# Tuning a nanobody against FliW

This site on FliW, a flagellar assembly factor from Micrococcales, poses a problem of mixed chemistry. An exposed phenylalanine and a proline offer nonpolar surface, while arginines and acidic loops lie around them. A binder has to cover the greasy atoms without leaving the nearby charges short of partners or water.

The target sequence is: MSTLVFEQPMPGLDPHTVYELDAVDGADGVFSLRPSDAPDVRLFVLEAAVYAPEYAPEVERASAEVGLGPGDSPRLLVVATPGESGTSVNLAAPVVVNESEGRAVQAILEGWDLRAPLP

The starting nanobody (VHH) sequence is: EVKLVESGGGLVQPGGSLRLSCAASGGTLRLYLTGWYRQTPGKQRDLVADILKDLGADYGDSVKGRFTISRDNTKNTVYLQMNSLKPEDTAVYYCARSKDPDGAVYRREDFYWGQGTQVTVSS

Predicted starting complex, target first:
């Protein structure tokens, strides 16, 4: 379990900014993300480095927002939608994480799929 | 319409074990977020365990290491093995399956719920 503090609420999740990130048992790089003040609310996120290793979006503004410098690599998490035809991920809105400080922000990107199938 | 029927609750001494079952009809469990929640009087329903399709299992902090969720797709049934039971595990246990396979955020209103089964851990 680790704590992520978002610089601002994710869209649709006002007013929550403090989340607990917990590893899902039996699956590497899969996590649940729960607001600390609303533990009955959850979403699931995947480690992009595990599930989409070639995913390299331009996230410099979001990285700076969470305290990362030009030479630093952010941790990228992508929101998963477990669905009837399989699990998809939102590559257009990654969660950009400064892992050392536990700071996060959801970036909004153009040119990326909102519902990309897992490889 | 999905129907969820729980069984296996009861009275047990501290340190004991119980196995809950939830059989589903009117829809499959395999493709959806499916699992167990519990509620004590005056509190919200808390996550106990659920299965994220074929990706793994998510557990509440207080039960991790003691409880195990599993699913039998041929019987369309989900199970909760509860070991090392404590008095604080006393609650009504509800089976739940998500309503929408395409939802990214899960709230209480996003689930179908069973009727609940009472688990009481008392000496």

All structures and binding effects described here are computed, and none is measured. Residues are numbered sequentially along each chain, without an antibody numbering scheme.

In the starting model, the binder's L33, L52, D58 and Y106 gather around target F44, while its D50 and D58 form salt bridges with target R42. Each trial makes one mutation in the binder and compares the result with the baseline, the best design so far.

1. D50W replaces the CDR2 aspartate that pairs with target R42. It is worth a look, because it is predicted to impair binding, and the baseline stands. The model cannot place this variant reliably, so its contacts are unknown. A likely cost is the lost salt bridge, since tryptophan brings bulk and no negative charge.

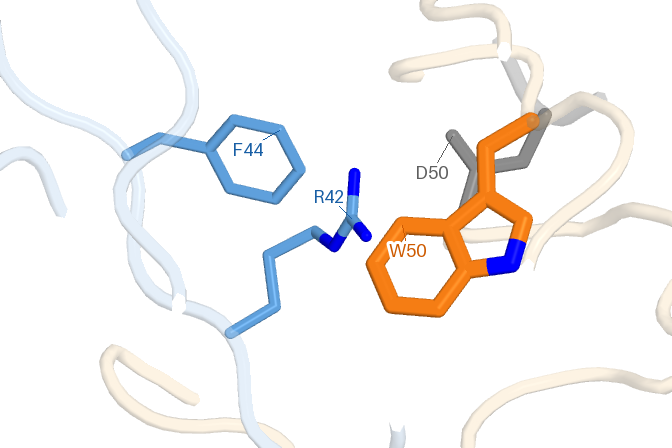
D50W beside target R42 and F44, with the old side chain in gray, the new one in orange and target residues in blue. In every panel, a dashed line is a polar contact in that particular model; the description keeps to bonds found in a majority of the models.

2. Y106L changes a CDR3 tyrosine that lies against target F44 and P82 and shares a backbone hydrogen bond with target R42. Here is the call: predicted binding is down, so Y106 stays. No dependable bound structure emerges, but leucine may be a poor substitute for a broad, flat ring beside phenylalanine.

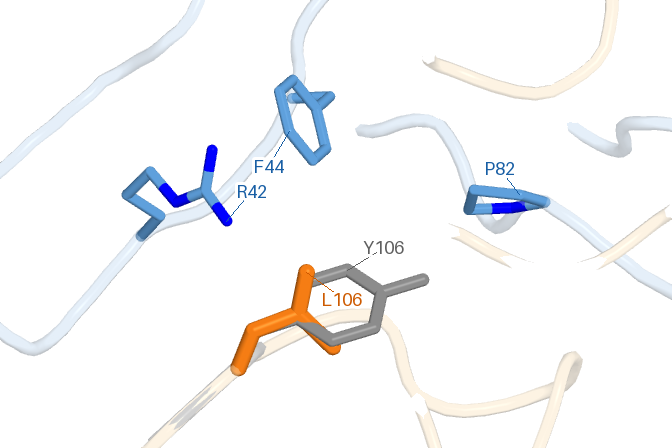
Y106L with target R42, F44 and P82.

3. L52T puts a smaller, more polar residue in place of a CDR2 leucine that touches target F44 and P82. The variant's affinity is seemingly lower than the baseline's in the prediction, and it is set aside. Threonine only grazes P82. Binder D54 gains hydrogen bonds to target T87 and binder L55 reaches F44, but CDR3 loses contacts with target G83 and L13. The gains may not cover the losses in this particular rearrangement.

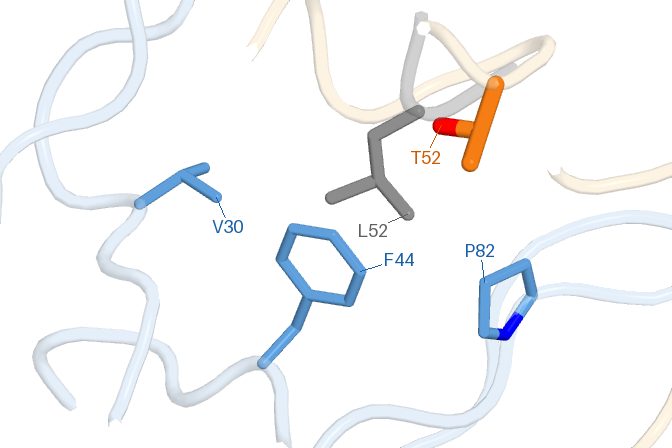
L52T with target V30, F44 and P82.

4. D102Y alters a CDR3 aspartate whose backbone hydrogen-bonds to target R115. Put simply, the binder is expected to stick far less tightly, and the mutation is dropped. The modelled complex is too uncertain to read contacts from. Removing a negative charge near the arginine and adding a large ring could both contribute.

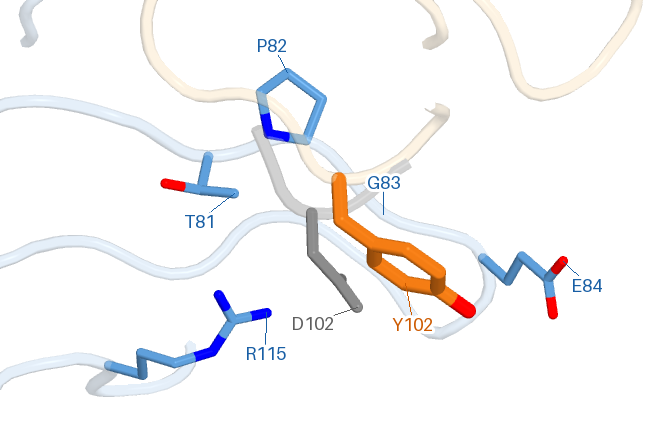
D102Y near target R115 and the T81 to E84 stretch.

5. D102E lengthens that same aspartate, with its backbone bond to target R115, by one methylene. It renders the binder more potent in predicted binding and becomes the baseline. Glutamate keeps the backbone bond and adds a salt bridge to R115, probably because its charge reaches farther. Binder R108 also engages target P39 and D40, while binder L47 and P101 ease away from target R42 and G83, respectively.

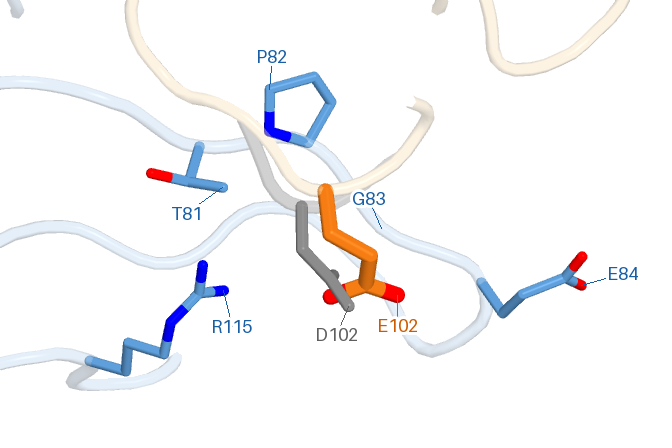
D102E near target R115 and the T81 to E84 stretch.

6. V105Y enlarges a CDR3 valine that rests against target L13 and L43. The mutation is instructive because it greatly impairs computed binding, and valine is retained. Tyrosine touches the same leucines and some contacts appear elsewhere, but binder R108 loses its hydrogen bonds to target P39 and D40. Making room for the ring may shift the loop.

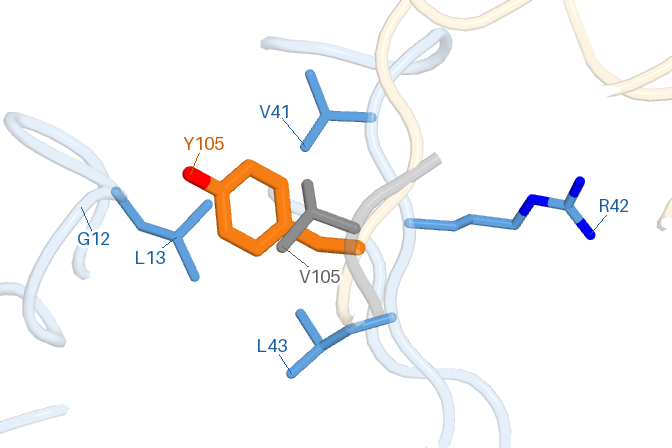
V105Y among target G12, L13, V41, R42 and L43.

7. P101L replaces a CDR3 proline that only brushes target P82 and G83. The call here is that modelled binding is down, so the baseline is unchanged. Leucine settles against target G83 and E84, while binder R108 loses its bond to the backbone of target P39. The new packing may be too little to repay that loss and the extra flexibility that comes with removing proline.

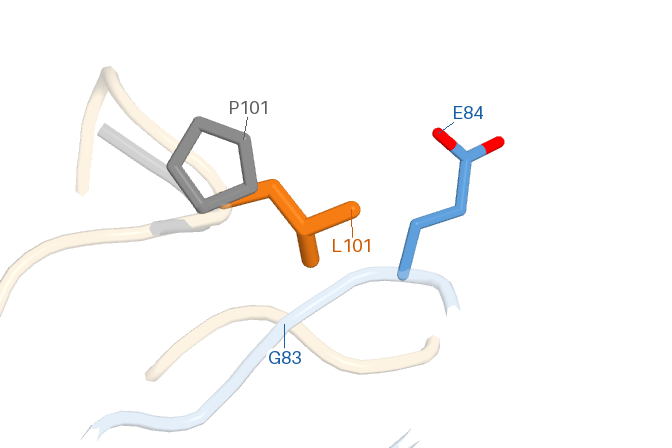
P101L beside target G83 and E84.

8. Y59P changes a CDR2 tyrosine that leans on target D25. Predicted affinity appears much lower than the baseline's, and Y59 stays. Proline still touches D25, but hydrogen bonds vanish between binder Y37 and target R42, and between the binder's E102 backbone and target R115. Proline restricts the backbone and lacks an amide hydrogen, so it may distort this segment and disturb more distant contacts.

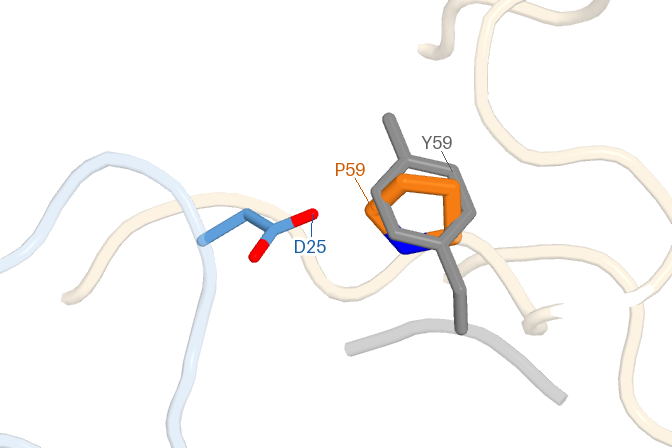
Y59P beside target D25.

9. L33V shortens a CDR1 leucine that sits against target F44. In plain terms, the binder is predicted to hold on far less tightly, so leucine is kept. Valine makes only glancing contact with target R42, F44 and P82. Among other shifts, binder L52 leaves P82 and binder R108 loses its bonds to target P39 and D40. Leucine's length probably matters for reaching the phenylalanine.

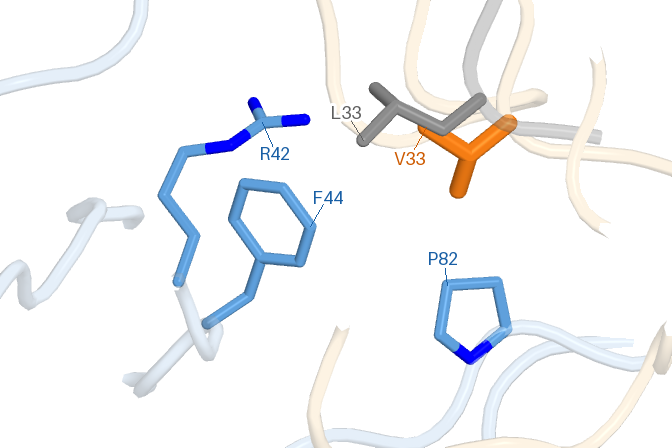
L33V with target R42, F44 and P82.

10. G103I adds a branched side chain to a CDR3 glycine that lies at the edge of contact with target T81 and P82. It makes the binder more potent in computed binding and is carried forward. Isoleucine itself still hardly touches them. Elsewhere, binder L47, D58 and E102 gain packing with target R42, V24 and G83, respectively, although R108 and the E102 backbone lose hydrogen bonds. These contacts do not clearly explain the gain, but replacing a flexible glycine may steady the loop.

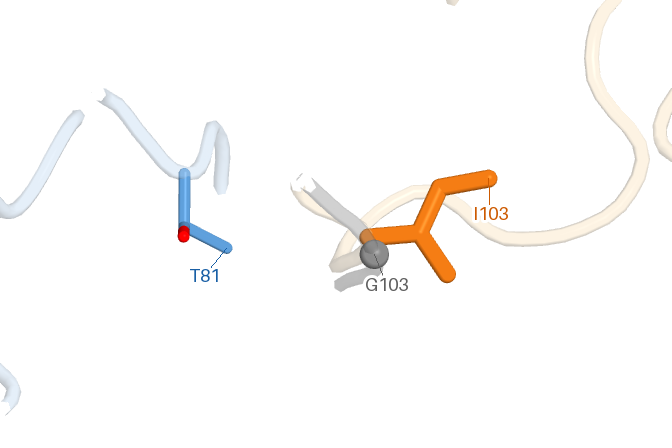
G103I beside target T81.

11. K53S trims a CDR2 lysine that has no lasting contact with the target. It is worth noting because it leaves predicted binding about where it was, and the baseline keeps K53. Serine just skims target P82, and contacts from binder D58 to target V24 and from binder R107 to target V41 lapse. Neither side chain at position 53 seems to contribute much.

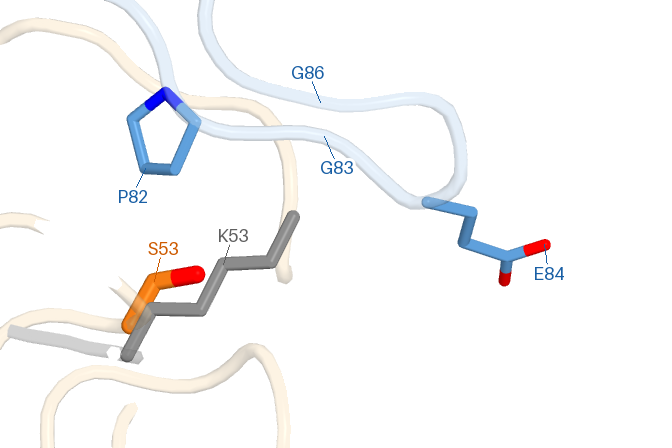
K53S near target P82, G83, E84 and G86.

12. Y106L returns on a baseline carrying D102E/G103I, where the tyrosine touches target F44 and bonds backbone to backbone with target R42. This time the call is that predicted binding is sharply down, and tyrosine again stays. Leucine preserves both contacts, while binder L52 moves from target P82 to V24 and binder K53 bonds to the backbone of target E84. The two trials together suggest that tyrosine fits against F44 in a way leucine cannot match.

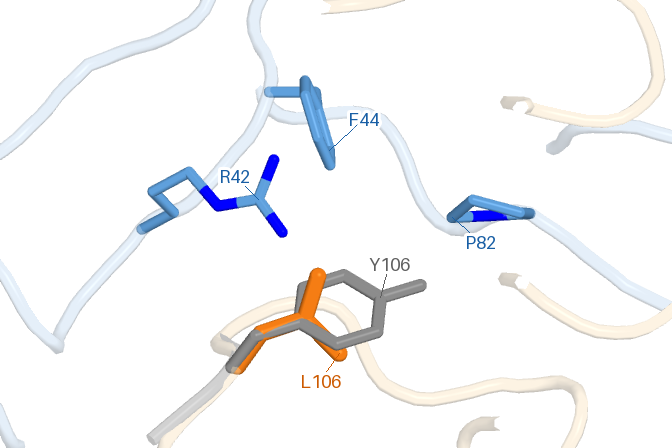
Y106L on the D102E/G103I baseline, with target R42, F44 and P82.

13. L52N puts a polar amide in place of the CDR2 leucine that contacts target F44 and P82. The variant's modelled affinity is seemingly higher than the baseline's, and it takes over as the baseline. Asparagine scarcely meets P82, but binder L55 now covers that proline and binder D54 rests on target T87. Giving up direct contact may let these neighbors settle. Threonine also drew them in on an earlier baseline and fared worse, so the contacts alone do not explain the preference for asparagine.

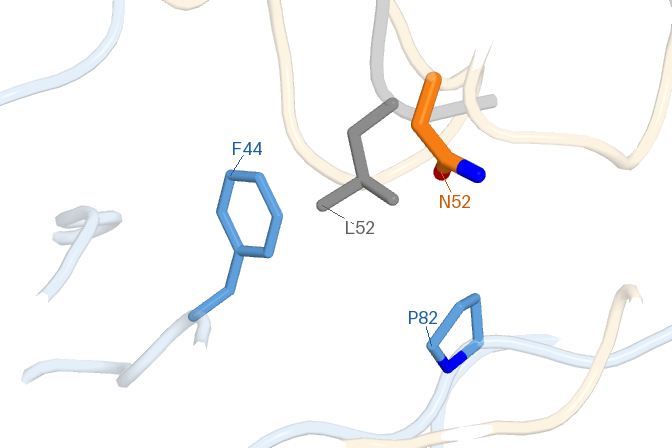
L52N with target F44 and P82.

14. N52Y swaps the new asparagine, in faint contact with target P82, for an aromatic residue. Simply put, the binder is expected to grip much less tightly, so N52 remains. Tyrosine reaches target F44 and P82, but binder L55 comes off F44 and binder D54 loses packing and a hydrogen bond with target T87. The ring seems to make its own contacts at the expense of more useful ones.

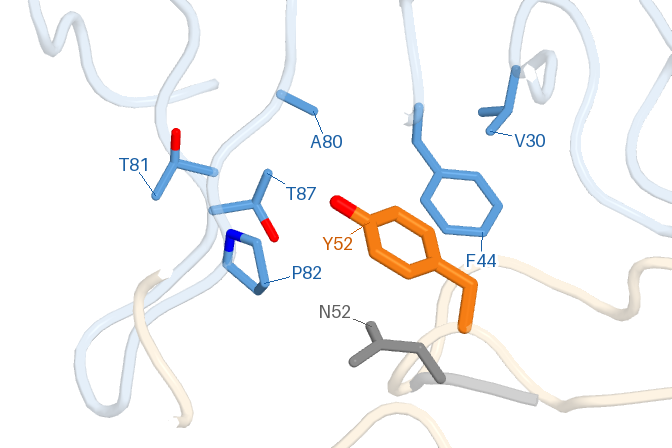
N52Y among target V30, F44, A80, T81, P82 and T87.

15. A104Y enlarges a CDR3 alanine that lightly touches two target stretches, R42 to F44 and V79 to T81. It renders the binder less potent in predicted binding and is not kept. Tyrosine lies against V79 and T81, and binder V105 gains contact with target L13. The added contacts do not account for the decline, though a ring could be awkward to house in so enclosed a spot.

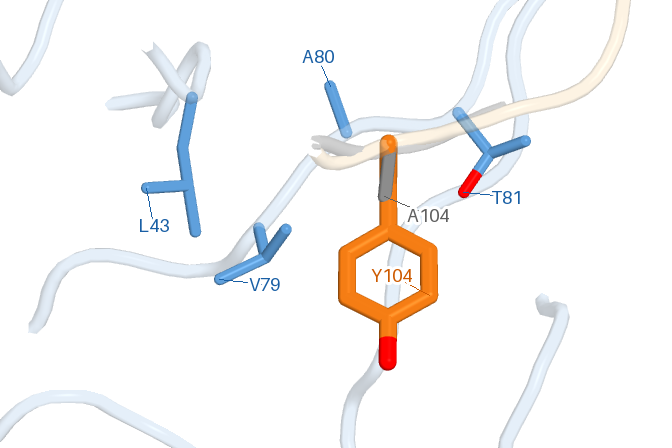
A104Y with target L43, V79, A80 and T81.

16. V105W replaces the CDR3 valine, now only loosely touching target L13, V41, R42 and L43. It deserves a look because it weakens modelled binding, leaving the baseline in place. Tryptophan presses on L13 and L43, and CDR1 gains contacts with target P82 to E84, while binder E102 loses its contact with G83. As with tyrosine here, a large ring may force the binder to sit differently.

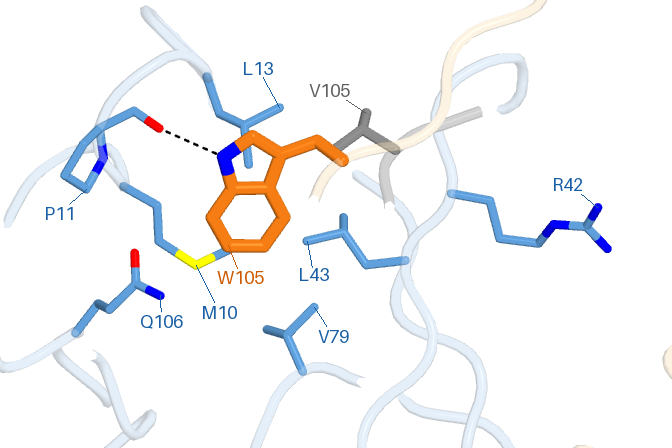
V105W with surrounding target residues, including L13, R42, L43 and V79.

17. P101I changes the CDR3 proline that sits just within reach of target P82 and G83. Here is the call: predicted binding is up, and the mutation joins the baseline. Isoleucine fits along target P82, G83 and E84, and binder D61 picks up a contact with target M1. Leucine at this position did not pack against P82, so isoleucine's branching near the backbone may suit the loop better. The baseline has also gained L52N/G103I since that trial, so shape may not be the whole reason.

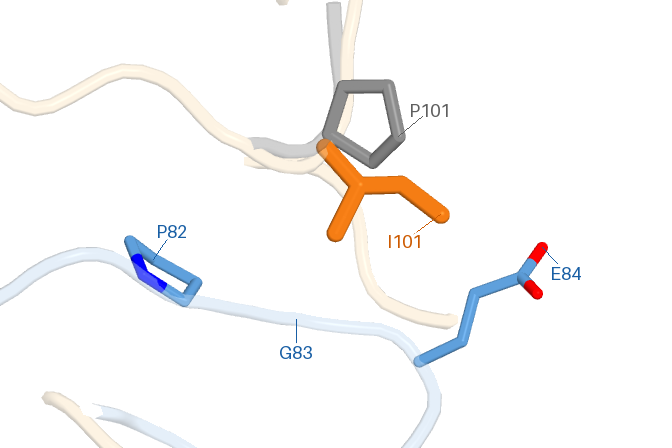
P101I beside target P82, G83 and E84.

The best design overall carries L52N/P101I/D102E/G103I. It is predicted to bind far better than the start, and its interface is modelled with confidence.

Its sequence is: EVKLVESGGGLVQPGGSLRLSCAASGGTLRLYLTGWYRQTPGKQRDLVADINKDLGADYGDSVKGRFTISRDNTKNTVYLQMNSLKPEDTAVYYCARSKDIEIAVYRREDFYWGQGTQVTVSS

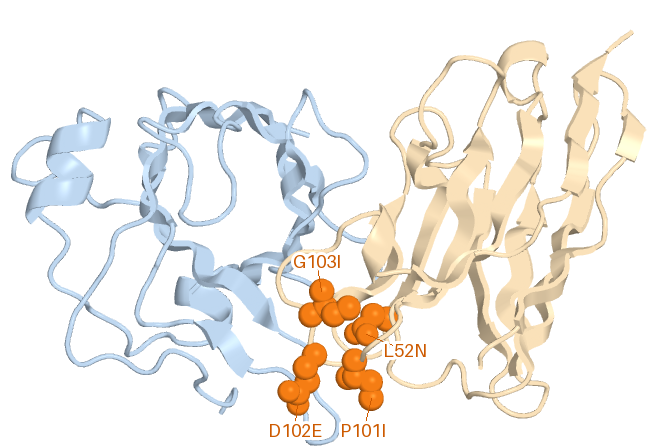
The whole final complex, with the target in pale blue, the binder in pale orange and the side chains of L52N/P101I/D102E/G103I as orange spheres.

The predictions favor a binder that meets FliW's arginines with acidic side chains: D50 for target R42, D58 for target R34 and R42, and the longer E102 for target R115. Around target F44 they favor a full-length leucine at binder position 33 and an aromatic ring at 106, with binder L55 completing the nonpolar cover. Hydrogen bonds help align these patches, joining binder Y37 and Y106 to target R42, binder A57 to target D25, and binder D54 to target T87.

Near the target's T81 to E84 stretch, the predictions favor isoleucine at binder positions 101 and 103 and asparagine at 52, while position 53 accepts either lysine or serine. They disfavor large aromatic rings at binder positions 50, 52, 102, 104 and 105, and proline at 59. Several of those rings add contacts and still lower predicted affinity, so the favored binder keeps A104 and V105 small and adds bulk only where its neighbors can stay well seated.